# Mutating an antibody Fv against a Bacillales Nudix hydrolase

The target was a Nudix hydrolase family protein from Bacillales.

Target sequence: MEFWQGASAVCVNDQRQLLMVKQGTPEEVKTWALPGGGKNKDETIEECCVREVWEETGYIARAIRELHVKHTQIEPFRVQVHYILIEIVGGNINIQDPDDLLSEWNG

Starting Fv, with heavy (HC) and light (LC) chains each numbered sequentially: VH: QVQLQQSGAEVKKPGESLKISCKGSGYSFTDHWIGWVRQMPGKGLEWMGIIFPDNNDIRYSPSFQGQVTISADKSISTAYMQWSSLKASDTAMYYCARTKPYRLGGILINSISLFAIWGQGTMVTVSS VL: DIQMTQSPSTLSASVGDRVTITCRASQSIDDDLAWYQQKPGKAPKLLIYQTSELQSGVPSRFSGSESGTEFTLTISSLQPDDFATYYCQQTYTSPLTFGQGTKLEIK

In silico complex, binder last:
């Protein structure tokens, strides 16, 4: 059983809306979810979280603190997802990303 | 368009070797698991094994361990199943299938679990 | 290995009927259960994953549920296109075993 780690970003703006992205594979209807993804080998969990926010939204974030860690098993992995509170410190440049990534503030 | 194209039907005699193919297109071949499923005539589905082409991580059902060889050639986006010596009991339809990522909220995990894209099948008939 | 036992083996029904097919796991598999439909001469088609999640493009008359280690596929109003063989599969741990199938026939 391999170990898998990832991060999910929690960010609330001044209007009490939650930062979300519309995600899915090319084969399925996309749904709204928190920004996030898997940790790369040579980064920390906080770095992973900030990177995923940048890749998926174009925002530059700073990690504030960990809120929760979810543990589960998804063969072949033992999975940990770290929920990280972040704040936006810059960015709003459209990322030239595939058509599959969208972001929105949502309450 | 994501597709899996399998090699054509085979008619063989016991003791002969065979290698059947499953070519993936329309996606990054090395980023997804490819599994194999047997269906004997008039019978149900049997999970045989699975491969992750990027690192050649291969996992067999105990029932098929040592009976077949699963492999892939990532330079041509093709997975294979191979028998060194066929038996009449190997007569069956053989499907390859690609997994879909497991969804955990907004995170997608490349799990072996879910066969969302299927090849058309390769019928293998082994008889004297 | 986890055994998946489907019932019934064969089910006769009429267009418009509400149909249920059950699948029992030999041990706990969390919600890691998928349902497939297969028509003669065709590859299986994924219908439902994670017990109740509908695969993209699958009609909403299909639904899934669980109680303990018993899982149920329901077709709320049977259509002509639904006559097929249905398989459950546990997706919890390898080998990812299938049930033996339920053939749904026109009455």
């Amino acid at each position: 059983m391999e170990f898998w780690q990832g991060a999910s970003a929690v960010c609330v703006n001044d209007q009490r809306q939650l930062l979300m992205v519309k995600q899915g594979t090319p084969e399925e209807v996309k749904t709204w979810a928190l920004p996030g993804g898997g940790k790369n080998k040579d980064e920390t969990i906080e770095e992973c979280c900030v990177r995923e926010v940048w890749e998926e939204t174009g925002y530059i974030a700073r990690a504030i603190r960990e809120l929760h860690v979810k543990h589960t098993q998804i063969e072949p992995f033992r999975v940990q997802v770290h929920y990280i509170l972040i704040e936006i410190v810059g960015g709003n440049i459209n990322i030239q990303d595939p058509d599959d990534l969208l972001s929105e503030w949502n309450g | 368009q994501v597709q899996l194209q399998q090699s054509g039907a085979e008619v063989k005699k016991p003791g002969e070797s065979l290698k059947i193919s499953c070519k993936g297109s329309g996606y990054s071949f090395t980023d997804h698991w490819i599994g194999w499923v047997r269906q004997m005539p008039g019978k149900g589905l049997e999970w045989m094994g699975i491969i992750f082409p990027d690192n050649n991580d291969i996992r067999y059902s105990p029932s098929f361990q040592g009976q077949v060889t699963i492999s892939a050639d990532k330079s041509i986006s093709t997975a294979y199943m191979q028998w060194s010596s066929l038996k009449a009991s190997d007569t069956a339809m053989y499907y390859c299938a690609r997994t879909k990522p497991y969804r955990l909220g907004g995170i997608l995990i490349n799990s072996i679990s879910l066969f969302a894209i299927w090849g058309q099948g390769t019928m293998v008939t082994v008889s004297s | 290995d986890i055994q998946m036992t489907q019932s019934p083996s064969t089910l006769s029904a009429s267009v418009g009927d509400r149909v249920t097919i059950t699948c029992r796991a030999s041990q706990s598999i969390d919600d890691d259960l998928a349902w497939y439909q297969q028509k003669p001469g065709k590859a299986p088609k994924l219908l439902i994953y994670q017990t109740s999640e509908l695969q993209s493009g699958v009609p909403s008359r299909f639904s899934g549920s669980e109680s303990g280690t018993e899982f149920t596929l329901t077709i709320s109003s049977l259509q002509p296109d639904d006559f097929a063989t249905y398989y459950c599969q546990q997706t919890y741990t390898s080998p990812l075993t299938f049930g033996q199938g339920t053939k749904l026939e026109i009455k």

All structures and changes in binding described here were computed, not measured.

## Step 1: HC I109T/I117V

HC I109, in CDR-H3, sat among target W4, I74, F77 and V79, while HC I117 had no consistent contact. For this binder, the pair was predicted to hinder binding severely. No reliable complex emerged. A polar threonine probably suited that hydrophobic cluster poorly, though it was not tested alone.

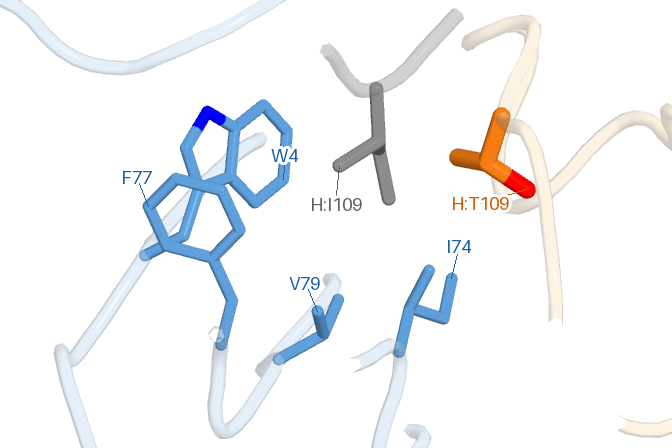
HC I109T with target W4, I74, F77 and V79, showing the old side chain gray, the new one orange and target residues blue. The close-ups each come from a single predicted structure, whose polar contacts are dashed; the text goes by what most predictions agree on, which may be fewer bonds.

## Step 2: HC I107V and LC D30E

HC I107 lay against target W4, G36, G37 and V81; LC D30 had no regular partner. The mutations seemed to leave predicted affinity higher, and this became the current lead. The valine kept target W4 and G37, and the glutamate grazed T72. HC R103 lost its salt bridge to target E28 but gained a hydrogen bond to Q23, and the HC G106 backbone bonded to target S8. Perhaps the smaller side chain let the loop settle differently.

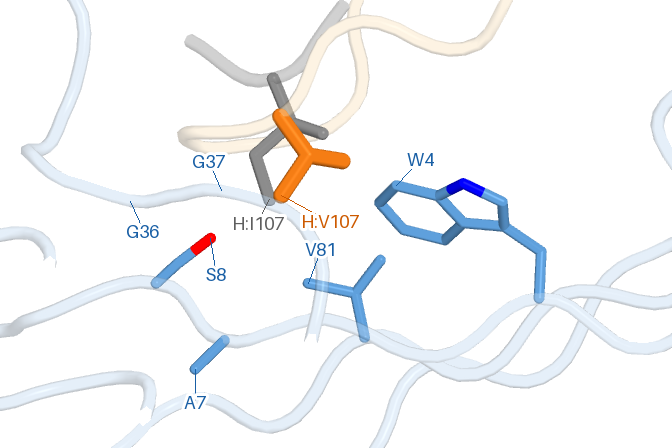
HC I107V with target W4, G36, G37 and V81.

## Step 3: LC T93Y

LC T93, in CDR-L3, brushed target Q73 and E75. The variant was expected to bind less avidly than the current lead. The tyrosine rested on target Q73 and CDR-H3 added contacts, so the contacts did not explain the decline.

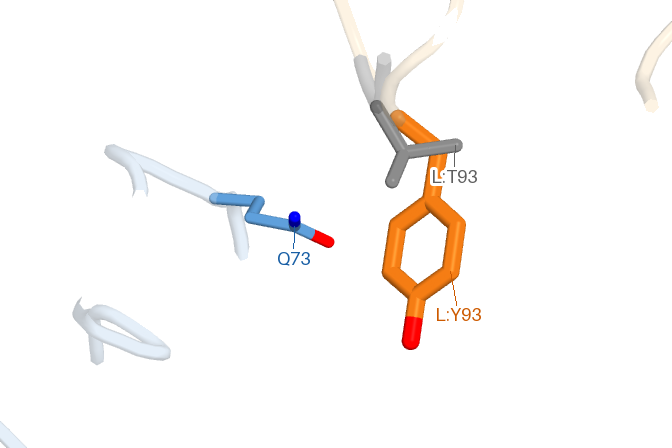
LC T93Y with target Q73, the old binder overlaid on the new model.

## Step 4: HC R59K/L108I

HC R59, in CDR-H2, skimmed target E75 and P76, and HC L108 just reached target W4. These conservative mutations were predicted to hinder binding greatly. The lysine still grazed target P76, and the isoleucine W4 and Q23, leaving no obvious cause for so large a loss.

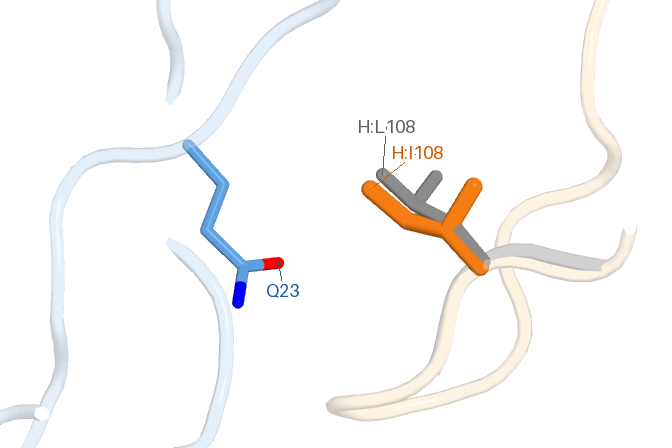
HC L108I with target Q23.

## Step 5: HC S111P

HC S111 leaned on target I74. Proline appeared to leave computed affinity lower. That contact survived and others formed, but HC W33, HC P101 and HC I109 came away from target P76, T25 and F77, respectively. Proline restricts the backbone and lacks an amide hydrogen, which may have disturbed the loop's fit.

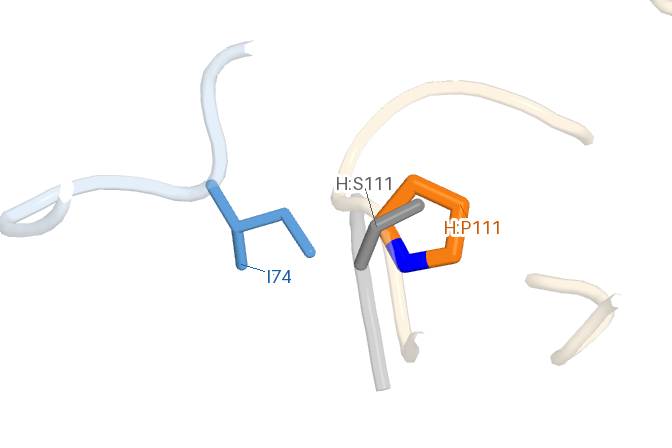
HC S111P with target I74, the old binder overlaid on the new model.

## Step 6: HC L108V/S111P

In the current lead, HC L108 grazed target W4 and HC S111 met target I74. This variant was predicted to bind far less avidly. The valine reached target T25 and the proline kept I74. Despite gains elsewhere, HC G106 lost its bond to target S8 and HC I109 lost target I74 and V79, suggesting a poorly seated loop.

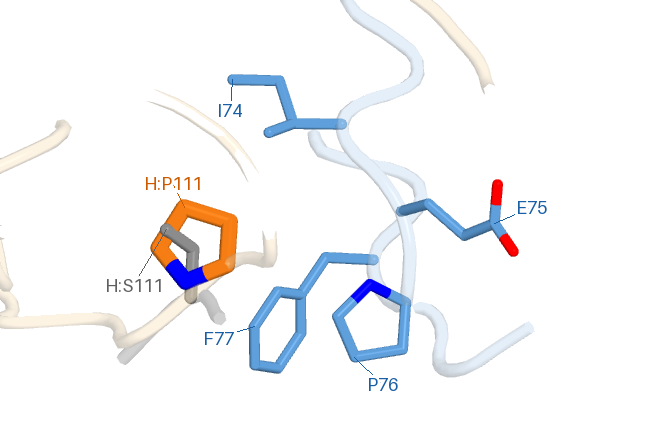
HC S111P with target I74, E75, P76 and F77.

## Step 7: HC R59I/R98K and LC S94F

HC R59 brushed target E75 and P76, HC R98 formed a salt bridge with target E27, and LC S94 hydrogen-bonded to target E75. Together, the mutations hindered modelled binding. The Fv shifted, with the isoleucine grazing target E75, the lysine unpaired and the phenylalanine against I74. Losing polar links to two glutamates was a plausible cost.

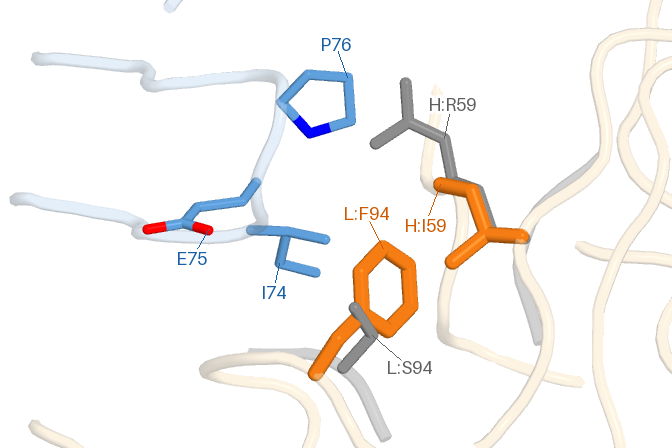
LC S94F and HC R59I with target I74, E75 and P76, the old binder overlaid on the new model.

## Step 8: HC V107A/S113G/A116D

HC V107 rested on target W4 and G37; the other two had no lasting contacts. Predicted affinity came out much lower, and the Fv could not be placed with confidence. Alanine may have underfilled the site, or the glycine and aspartate may have unsettled CDR-H3.

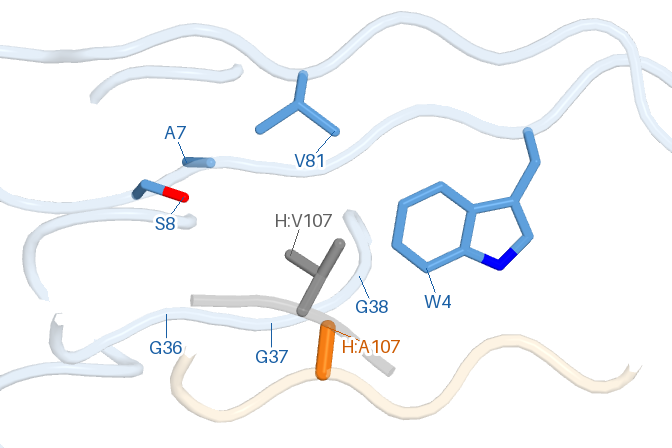
HC V107A, overlaid on the earlier complex, with target W4, G36, G37 and V81.

## Step 9: HC P101S/G106V

HC P101 lay on target T25, and the HC G106 backbone bonded to target S8. The variant was expected to bind much less avidly than the current lead. With no dependable complex to inspect, I could only suspect that valine crowded the glycine's site or that serine loosened the loop.

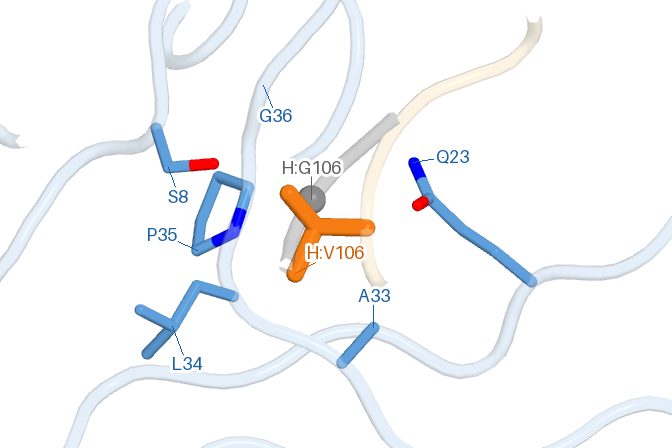
HC G106V with target S8, Q23 and A33 through G36.

## Step 10: HC Y102H

HC Y102 sat against target I74. For this binder, histidine was predicted to help binding, and it was carried forward. It kept the same contact, while HC V107 gained target V81. The smaller ring may have let the loop fit more closely.

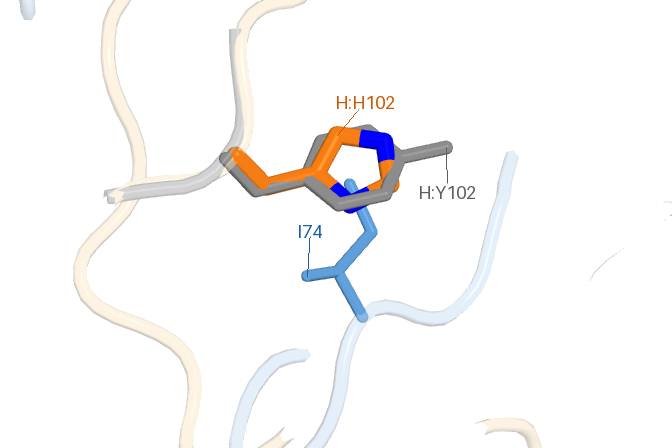
HC Y102H with target I74.

## Step 11: HC L104I and LC T93E/S94T

HC L104 contacted target K70 and V81. LC T93 grazed target E75, which LC S94 held through backbone and side-chain hydrogen bonds. The mutations seemed to leave computed affinity far lower. The isoleucine added target I74, but LC T94 lacked the backbone bond and LC Q55 lost its bond to target E28. LC E93 sat near target E75, so charge repulsion may have contributed.

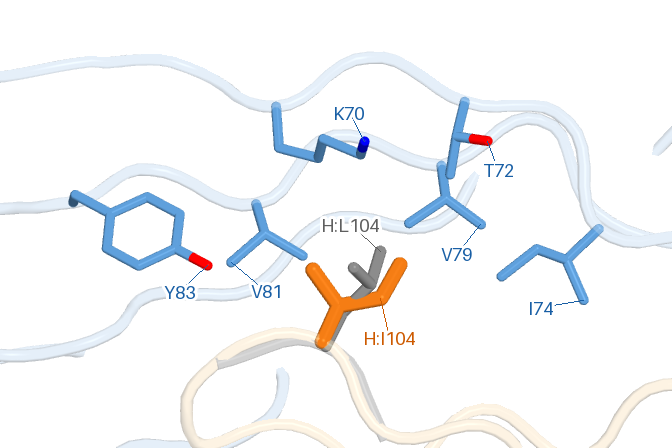
HC L104I with target K70, I74 and V81.

## Step 12: HC I112M and LC D32K

HC I112 lay against target E75, their backbones hydrogen-bonded; LC D32 had no stable contact. The variant was predicted to bind more avidly than the current lead, and replaced it. Methionine preserved both interactions and reached target P76, while the lysine bonded to target T72. HC S111 also bonded to the target E75 backbone. Added packing, the new bonds or less negative charge facing an acidic site could each have helped.

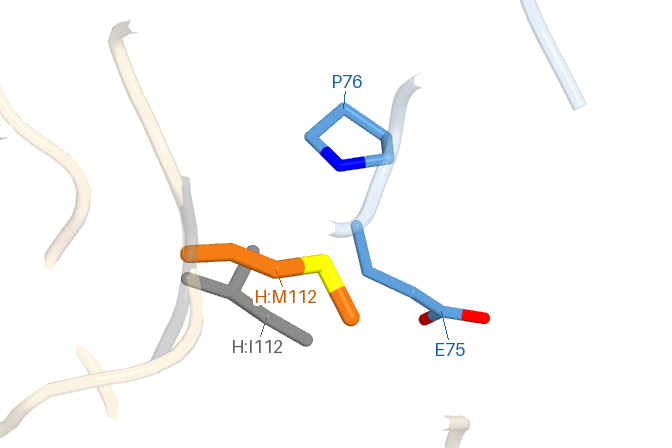
HC I112M with target E75 and P76.

## Step 13: HC V107H/I109T/I117L

HC V107 touched target W4, G37 and V81, HC I109 occupied the hydrophobic cluster, and HC I117 skimmed target E27. The combination sharply hindered predicted binding. Histidine kept only target G37, threonine merely brushed W4 and F77, and leucine found no partner. Eroded hydrophobic packing was the likely cause.

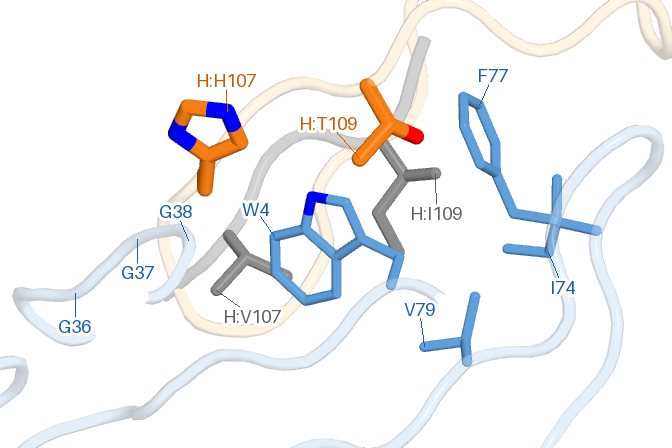
HC V107H/I109T with target W4, G37, I74, F77 and V79.

## Step 14: HC R98Y/G106P

HC R98 paired with target E27, and HC G106 bonded to target S8. Modelled affinity ended up far lower. Tyrosine made no consistent contact, and proline pressed against target S8 and G36 without the hydrogen bond. Either lost polar interaction could have mattered.

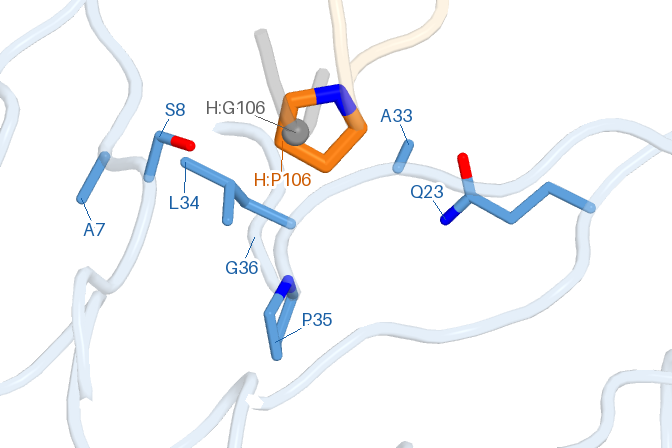
HC G106P with target S8, Q23 and G36.

## Step 15: HC R59M/I109Y

HC R59 grazed target P76, while HC I109 contacted target W4, I74, F77 and V79. The variant was expected to bind far less avidly than the current lead. Methionine had no regular partner, and tyrosine retained only target I74, suggesting that its ring fitted the cluster poorly.

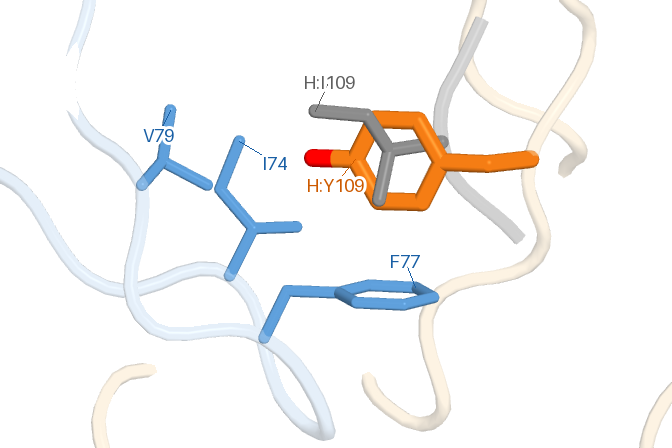
HC I109Y with target I74, F77 and V79, the old binder overlaid on the new model.

## Step 16: HC R59M/L104I/S111G

HC R59 brushed target P76, HC L104 lay on target K70 and V81, and HC S111 bonded to the target E75 backbone. These mutations were predicted to help binding, and all were kept. Methionine made no lasting contact, isoleucine added target I74, and glycine lightly touched I74 through F77. Broader packing or a freer backbone may have been responsible. HC L104I and HC R59M had appeared in steps 11 and 15, so their companions probably caused those losses.

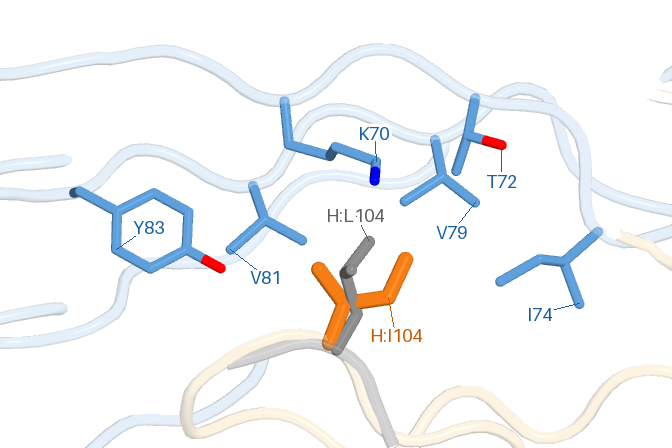
HC L104I with target K70, I74, V79 and V81.

## The final design

The step 16 design was the best overall, with predicted binding far better than at the start and a confidently modelled interface. It carried HC R59M/Y102H/L104I/I107V/S111G/I112M and LC D30E/D32K.

Final sequence: VH: QVQLQQSGAEVKKPGESLKISCKGSGYSFTDHWIGWVRQMPGKGLEWMGIIFPDNNDIMYSPSFQGQVTISADKSISTAYMQWSSLKASDTAMYYCARTKPHRIGGVLINGMSLFAIWGQGTMVTVSS VL: DIQMTQSPSTLSASVGDRVTITCRASQSIEDKLAWYQQKPGKAPKLLIYQTSELQSGVPSRFSGSESGTEFTLTISSLQPDDFATYYCQQTYTSPLTFGQGTKLEIK

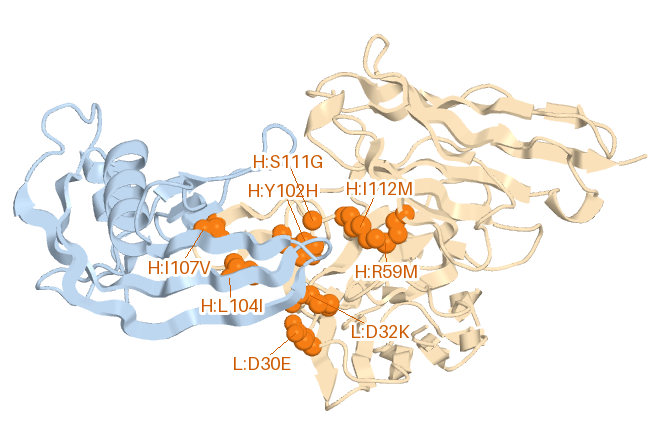
The final complex, target pale blue and binder pale orange, with mutated side chains as orange spheres.

## What this target wants from a binder

The predictions favored a CDR-H3 that laid medium-sized aliphatic side chains over target W4, I74, F77, V79 and V81: isoleucine at HC 104 and HC 109, and valine at HC 107. Histidine was preferred to tyrosine at HC 102, the only gain isolated by a single mutation. Glycines at HC 105 and HC 106 supplied backbone bonds to target Y83 and S8.

Around that core, the favored contacts were polar. HC R98 and HC K100 paired with target E27 and E28; the HC M112 backbone, LC T93 and LC S94 held target E75; and LC E30 and LC K32 bonded to target T72.

The predictions argued directly against proline at HC 111 and tyrosine at LC 93. From combined mutations only, they also disfavored replacing HC R98, HC G106, HC L108 or LC S94, as well as alanine or histidine at HC 107, threonine or tyrosine at HC 109, and an acidic side chain beside target E75.